Q: The target is an anti-sigma factor antagonist from Actinokineospora.

Target sequence: MTSEGIGSAVVVPVGDRVDADTLGAVADHIPTRPAAIVLDLTAVSFLDSAALSLLVTEHNRCADHGIPLRLVADTSVVTRPIELTGLDRLLDIHPTVESAVRAE

Starting nanobody, numbered sequentially along the chain: QVQLVETGGGLVQAGGSLRLSCAASGNTSIPDLMGWYRQAPGKQRELVAAITVGGGAIYADSVQGRFTISRDNAKNAVYLQMNSLTPEDTAVYFCNANQRREDRPGLVDRYWGQGTQVTVSS

Predicted complex (target, then binder):
């Protein structure tokens, strides 16, 4: 829902790759207790096994703190690896930032 | 409701192999994701490997090519074959499962085992 005095979701833009900086950014936001953390993966050009491992790690970390993690992805370079592994059953994927922010 | 029981840990010489097993019991829907994490003394718990109900597997870079995760959905069990072990693999290994809730779509139940010690001597 909402955080104090602000819209409830925090949007974390991710650059070319999901990496350790992504982990740091998510970790920095957890103490502020946002209603959701939204990872914007629309600029990601490559999603390998290491990146998938990081996404699962972030999923579990957010879940342990009761904070929804939502991913924004609209390109096959991101969506296909997630679907091929079956992680789309677990990871909350949205086509746009707007839909991820408005999700419940 | 779901209990995870790990077995197969122990002491092994460097270069050796171990096979970890974890079985889920209790109210046993097939977990959507099962996997293994490890924690060495003074370090954070880290993902080792995970496998989806459909068989898609992911691995940490540090174990890629040496460890193989598999699962048996009929037994609600997950296995980790660990080869070419080094002292850096010494840790408590925890089984983890994530299960989508049937009674509340959109919610996920998460379960952890108690852990099994793996010690690799040089």
């Amino acid at each position: 829902m909402t955080s104090e005095g602000i819209g409830s979701a925090v949007v974390v833009p991710v650059g070319d790759r999901v990496d350790a900086d992504t982990l740091g950014a998510v970790a920095d936001h957890i103490p502020t207790r946002p209603a959701a953390i939204v990872l914007d993966l629309t600029a990601v050009s490559f999603l390998d096994s290491a990146a998938l491992s990081l996404l699962v790690t972030e999923h579990n970390r957010c879940a342990d703190h009761g904070i929804p993690l939502r991913l924004v992805a609209d390109t096959s370079v991101v969506t296909r690896p997630i679907e091929l592994t079956g992680l789309d059953r677990l990871l909350d994927i949205h086509p746009t930032v707007e839909s991820a922010v408005r999700a419940e | 409701q779901v209990q995870l029981v790990e077995t197969g840990g122990g002491l092994v010489q460097a270069g050796g192999s171990l096979r970890l097993s974890c079985a889920a019991s209790g109210n046993t829907s097939i977990p959507d994701l099962m996997g293994w994490y490890r924690q060495a003394p003074g370090k954070q718990r880290e993902l080792v490997a995970a496998i989806t109900v459909g068989g898609g597997a992911i691995y940490a870079d540090s174990v890629q090519g040496r460890f193989t995760i598999s699962r048996d959905n009929a037994k609600n069990a997950v296995y980790l074959q660990m080869n070419s072990l080094t002292p850096e693999d010494t840790a408590v290994y925890f089984c983890n499962a994530n299960q989508r809730r049937e009674d509340r779509p959109g919610l996920v139940d998460r379960y952890w085992g108690q852990g099994t010690q793996v010690t690799v001597s040089s």

A: Every structure and binding outcome discussed here is computed rather than measured.

Q: The first trial is L33I, in the binder's CDR1. What does the leucine touch?

A: The starting design has no reliable placement on the target, so its residues have no known partners. L33I is predicted to bind worse. Isoleucine moves the branch closer to the backbone, but the variant's placement is also uncertain, so no contact explains the loss.

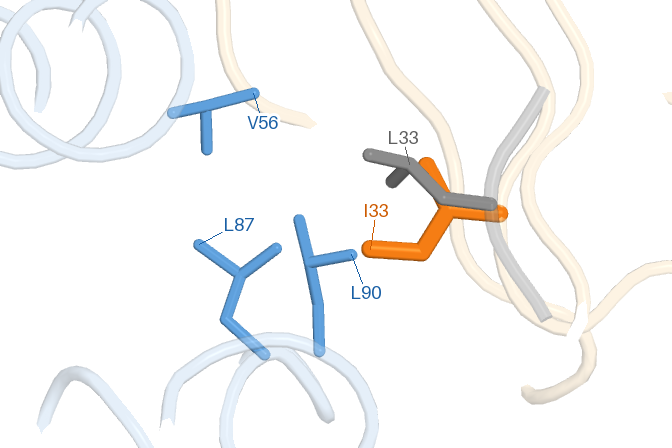
Binder substitution L33I with target V56, L87 and L90, showing the old side chain in gray, the new one in orange and target residues in blue. Throughout, dashed lines are the polar contacts of just the one model drawn; the discussion ignores those that don't recur across predictions.

Q: What about D32S, next door?

A: It scores about level with the start. Trading the negative charge for a small hydroxyl leaves the binding position unresolved.

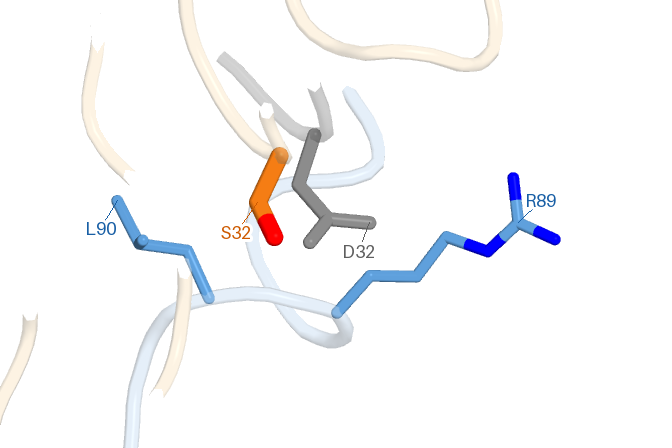
Binder D32S with target R89 and L90.

Q: How does T52L fare in CDR2?

A: The calculation disfavors it. Leucine adds bulk and removes a hydroxyl, though without a trustworthy complex neither can be blamed.

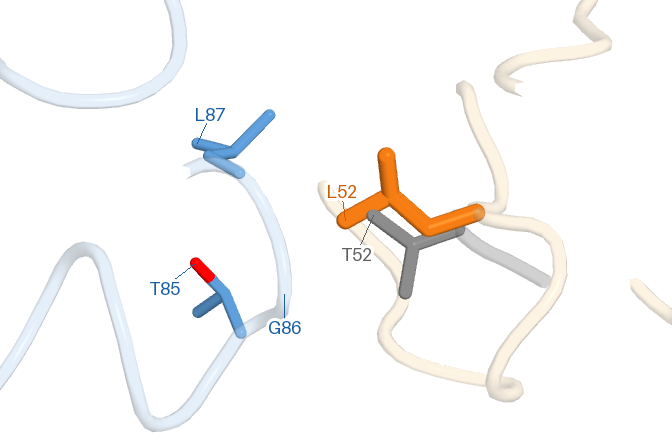
Binder T52L with target T85, G86 and L87.

Q: And an aromatic ring in CDR1, with D32F?

A: This is expected to reduce affinity. The large nonpolar ring finds no dependable partner.

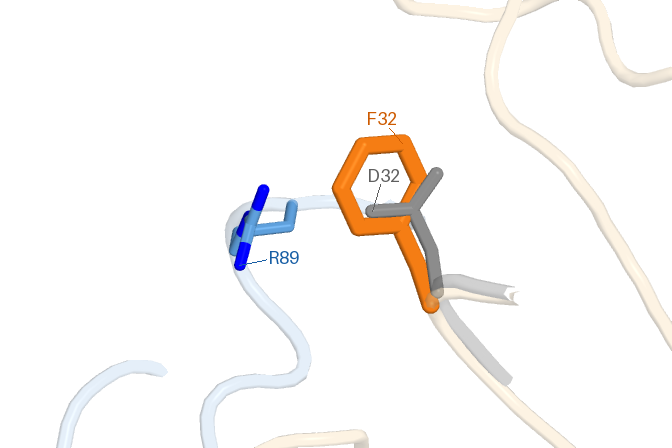
Binder D32F with target R89.

Q: N98F puts the same ring in CDR3. What happens?

A: Predicted binding is essentially unchanged, and where the nanobody sits remains unclear.

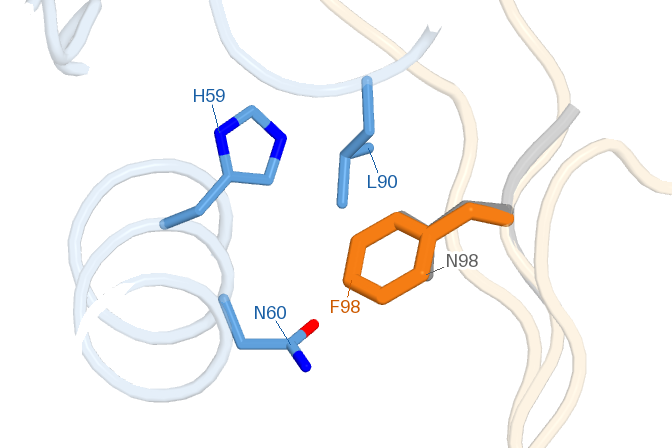
Binder N98F with target H59, N60 and L90.

Q: What does D32E do?

A: It scores about the same as the start. Glutamate keeps the charge and extends its reach, without settling the complex.

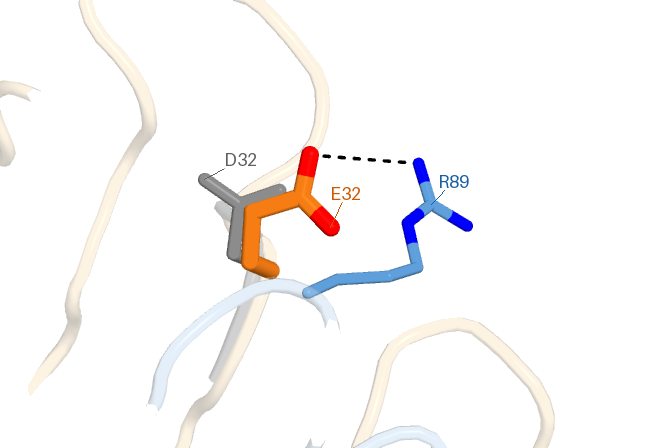
Binder D32E with target R89.

Q: What about a long, positive side chain in CDR2, with T52K?

A: Lysine scores below threonine. The model is too uncertain to separate the effects of charge and length.

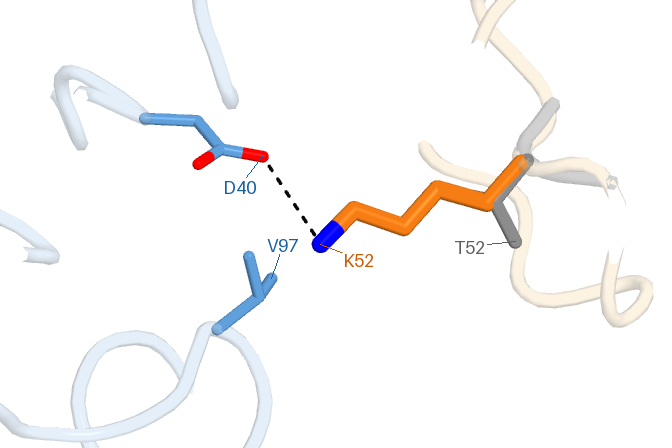
Binder T52K with target D40 and V97, the old binder overlaid on the new pose.

Q: Further along CDR2, how does I58Y do?

A: It is predicted to bind worse. A broad aromatic ring replaces a branched hydrocarbon, with no credible contacts to show why that matters.

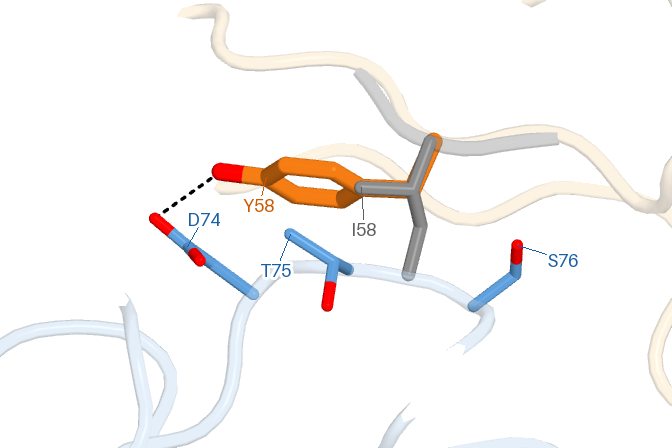
Binder I58Y with target D74, T75 and S76, the old binder overlaid on the new pose.

Q: And tyrosine in place of threonine, T52Y?

A: This is disfavored too, again with no secure placement. Leucine, lysine and tyrosine differ chemically but are all larger than threonine, which suggests that binder position 52 prefers a small residue.

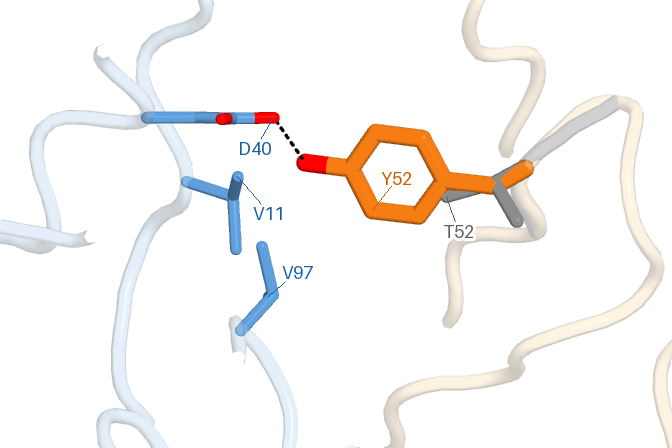
Binder T52Y with target V11, D40 and V97, the old binder overlaid on the new pose.

Q: What comes of N98V?

A: Valine is expected to reduce affinity, and the complex stays ill defined. Since phenylalanine is tolerated here, losing the polar amide is unlikely to be the whole reason.

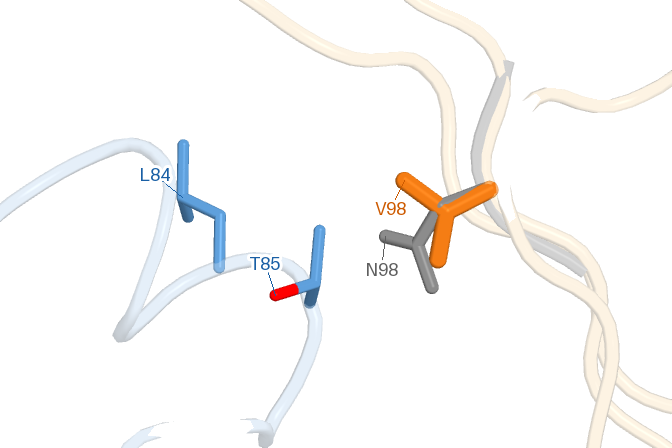
Binder N98V with target L84 and T85, the old binder overlaid on the new pose.

Q: How does D32W compare?

A: It scores below the start, which is still the working design. There are no firm contacts to interpret, but the pattern suggests that binder position 32 accepts serine or glutamate more readily than a bulky ring.

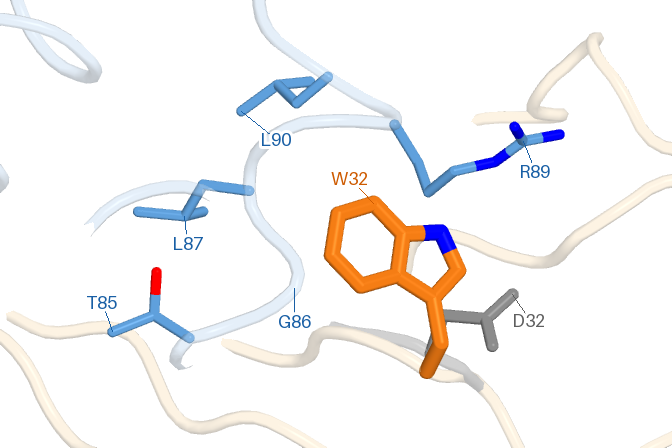
Binder D32W with target T85, G86, L87, R89 and L90, the old binder overlaid on the new pose.

Q: Y59F removes a hydroxyl in CDR2, from a tyrosine with no established partner. What follows?

A: It is predicted to bind better and becomes the working design. The nanobody now has a credible placement, with the backbone of its F59 hydrogen bonding to target S49 and S53. Tyrosine has the same backbone, so these bonds do not explain the gain. Losing the hydroxyl may help indirectly, by changing how this stretch of the binder sits.

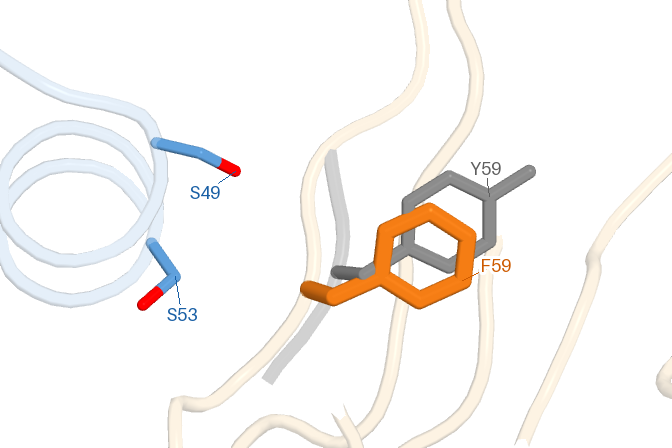
Binder Y59F with target S49 and S53.

Q: In that design, binder N98 rests against target L90. What does N98R do?

A: It is predicted to bind far worse, and the defined placement is lost. A long, charged arginine may be hard to accommodate beside that leucine. Size alone is a doubtful explanation, because phenylalanine is neutral and the smaller valine disfavored, although both results come from the starting design. N98 stays.

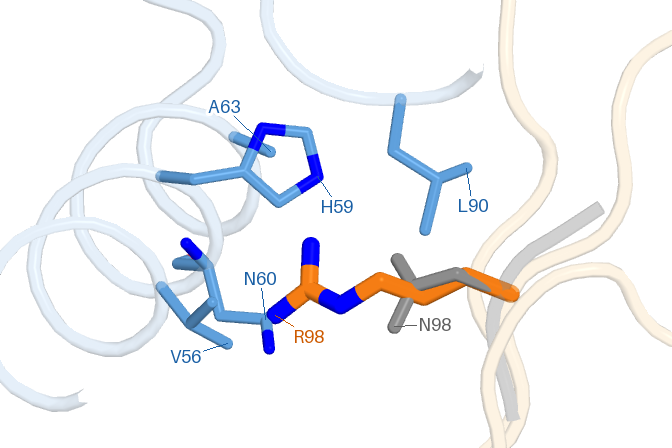
Binder N98R with target V56, H59, N60, A63 and L90, the variant overlaid on the earlier design's pose.

Q: Binder R110, in CDR3, touches target N60 and A63, hydrogen bonds to the A63 backbone and forms a salt bridge with target D64. How does R110Y fare?

A: The calculation favors it, so it joins Y59F in the working design. Tyrosine lies against target A63 and D64 without the arginine's polar bonds. Elsewhere, binder I58 loses touch with target V56, and binder F59 loses its bond to target S49. These changes do not account for the improvement. One possibility is that the salt bridge is worth little, given the cost of immobilizing a flexible arginine and stripping water from both charges.

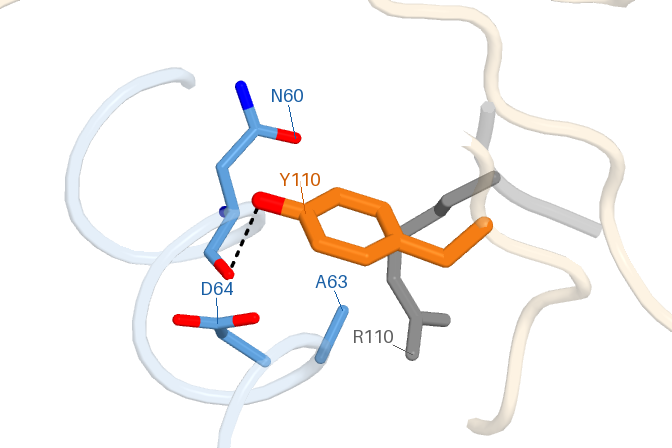
Binder R110Y with target N60, A63 and D64.

Q: Binder D32 now forms a salt bridge with target R89 and touches target L90. What about D32T?

A: It scores below the working design, so aspartate stays. Threonine touches both target residues but cannot pair charges with R89, and a new hydrogen bond from binder R100 to the target L91 backbone evidently does not compensate. The lost charge may matter, although uncharged serine makes little difference in the starting design, so threonine's branched shape could also contribute.

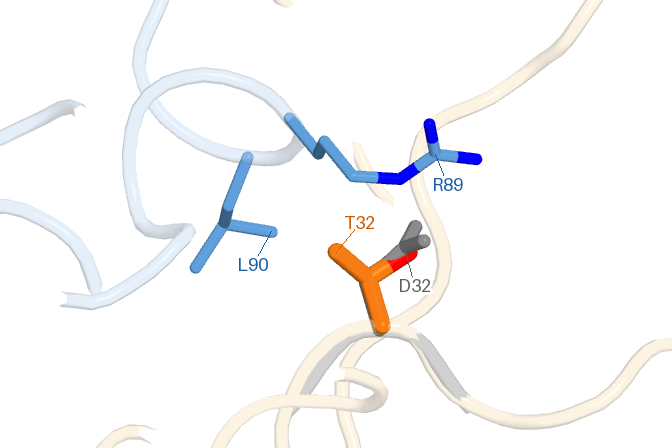
Binder D32T with target R89 and L90.

Q: Binder Y110 lies against target A63 and D64. What happens with Y110N?

A: This substitution is expected to enhance affinity greatly, and it is carried forward. Asparagine keeps the contact with target A63 and hydrogen bonds to target N60 and D64. Other parts of CDR3 engage too: binder R104 bonds to the target A35 backbone and touches target P68, while the backbone of binder P105 bonds to target R70. Binder N98 gives up a hydrogen bond to target N60.

A short amide can both donate and accept hydrogen bonds, which suits this polar patch. It may also let the loop settle closer than tyrosine or arginine allows.

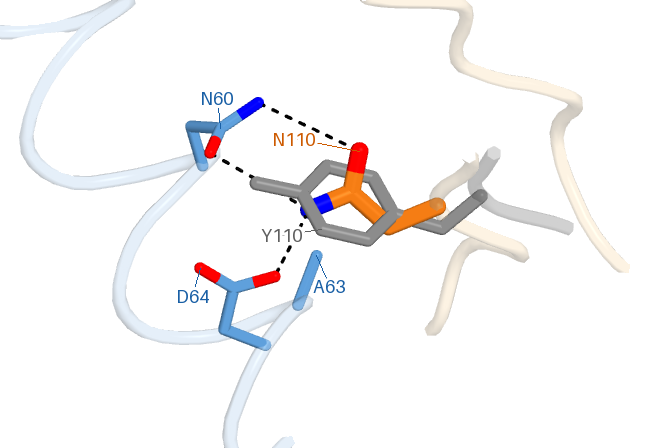
Binder Y110N with target N60, A63 and D64.

Q: Which design comes out best overall?

A: The one carrying Y59F and R110N, the latter reached by way of tyrosine. It scores far above the start and has a confidently predicted interface.

Final sequence: QVQLVETGGGLVQAGGSLRLSCAASGNTSIPDLMGWYRQAPGKQRELVAAITVGGGAIFADSVQGRFTISRDNAKNAVYLQMNSLTPEDTAVYFCNANQRREDRPGLVDNYWGQGTQVTVSS

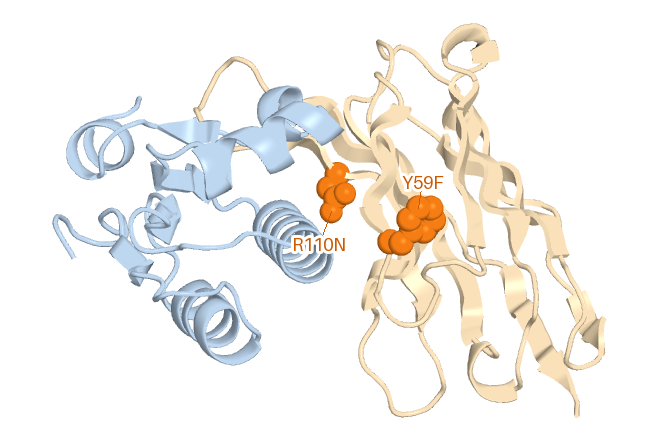
The whole final complex, with the target in pale blue, the binder in pale orange and side chains that differ from the start as orange spheres.

Q: What does this target want from a binder?

A: The predictions favor nonpolar cover for target L87 and L90, with polar partners along the helix bearing target H59, N60 and D64.

On the nonpolar side, binder L33 meets both leucines, binder I58 meets target S53 and L87, and binder T52 touches target G86 and L87 while bonding to the target T85 backbone. Binder D32 finishes against target L90 without its earlier salt bridge. The calculation prefers phenylalanine to tyrosine at binder position 59, whose backbone bonds to target S53.

On the polar side, short amides are favored: binder N110 bonds to target N60 and D64, and binder N98 to target H59. Binder N96 and framework residues Y37, R45 and W112 also engage that helix. CDR3 extends the interface, with salt bridges from binder R100 to target D92 and from binder R104 to target E104, and a backbone pairing between binder G106 and target L69. These supporting positions are untested by substitution.

The predictions argue against enlarging binder T52, swapping L33 for isoleucine or I58 for tyrosine, putting an aromatic ring or threonine at 32, and putting valine or especially arginine at 98. Most of those warnings come from designs with uncertain placement, so their structural reasons are tentative. At binder position 110, the calculation favors a compact, neutral hydrogen bonder over both a ring and a long side chain offering a salt bridge.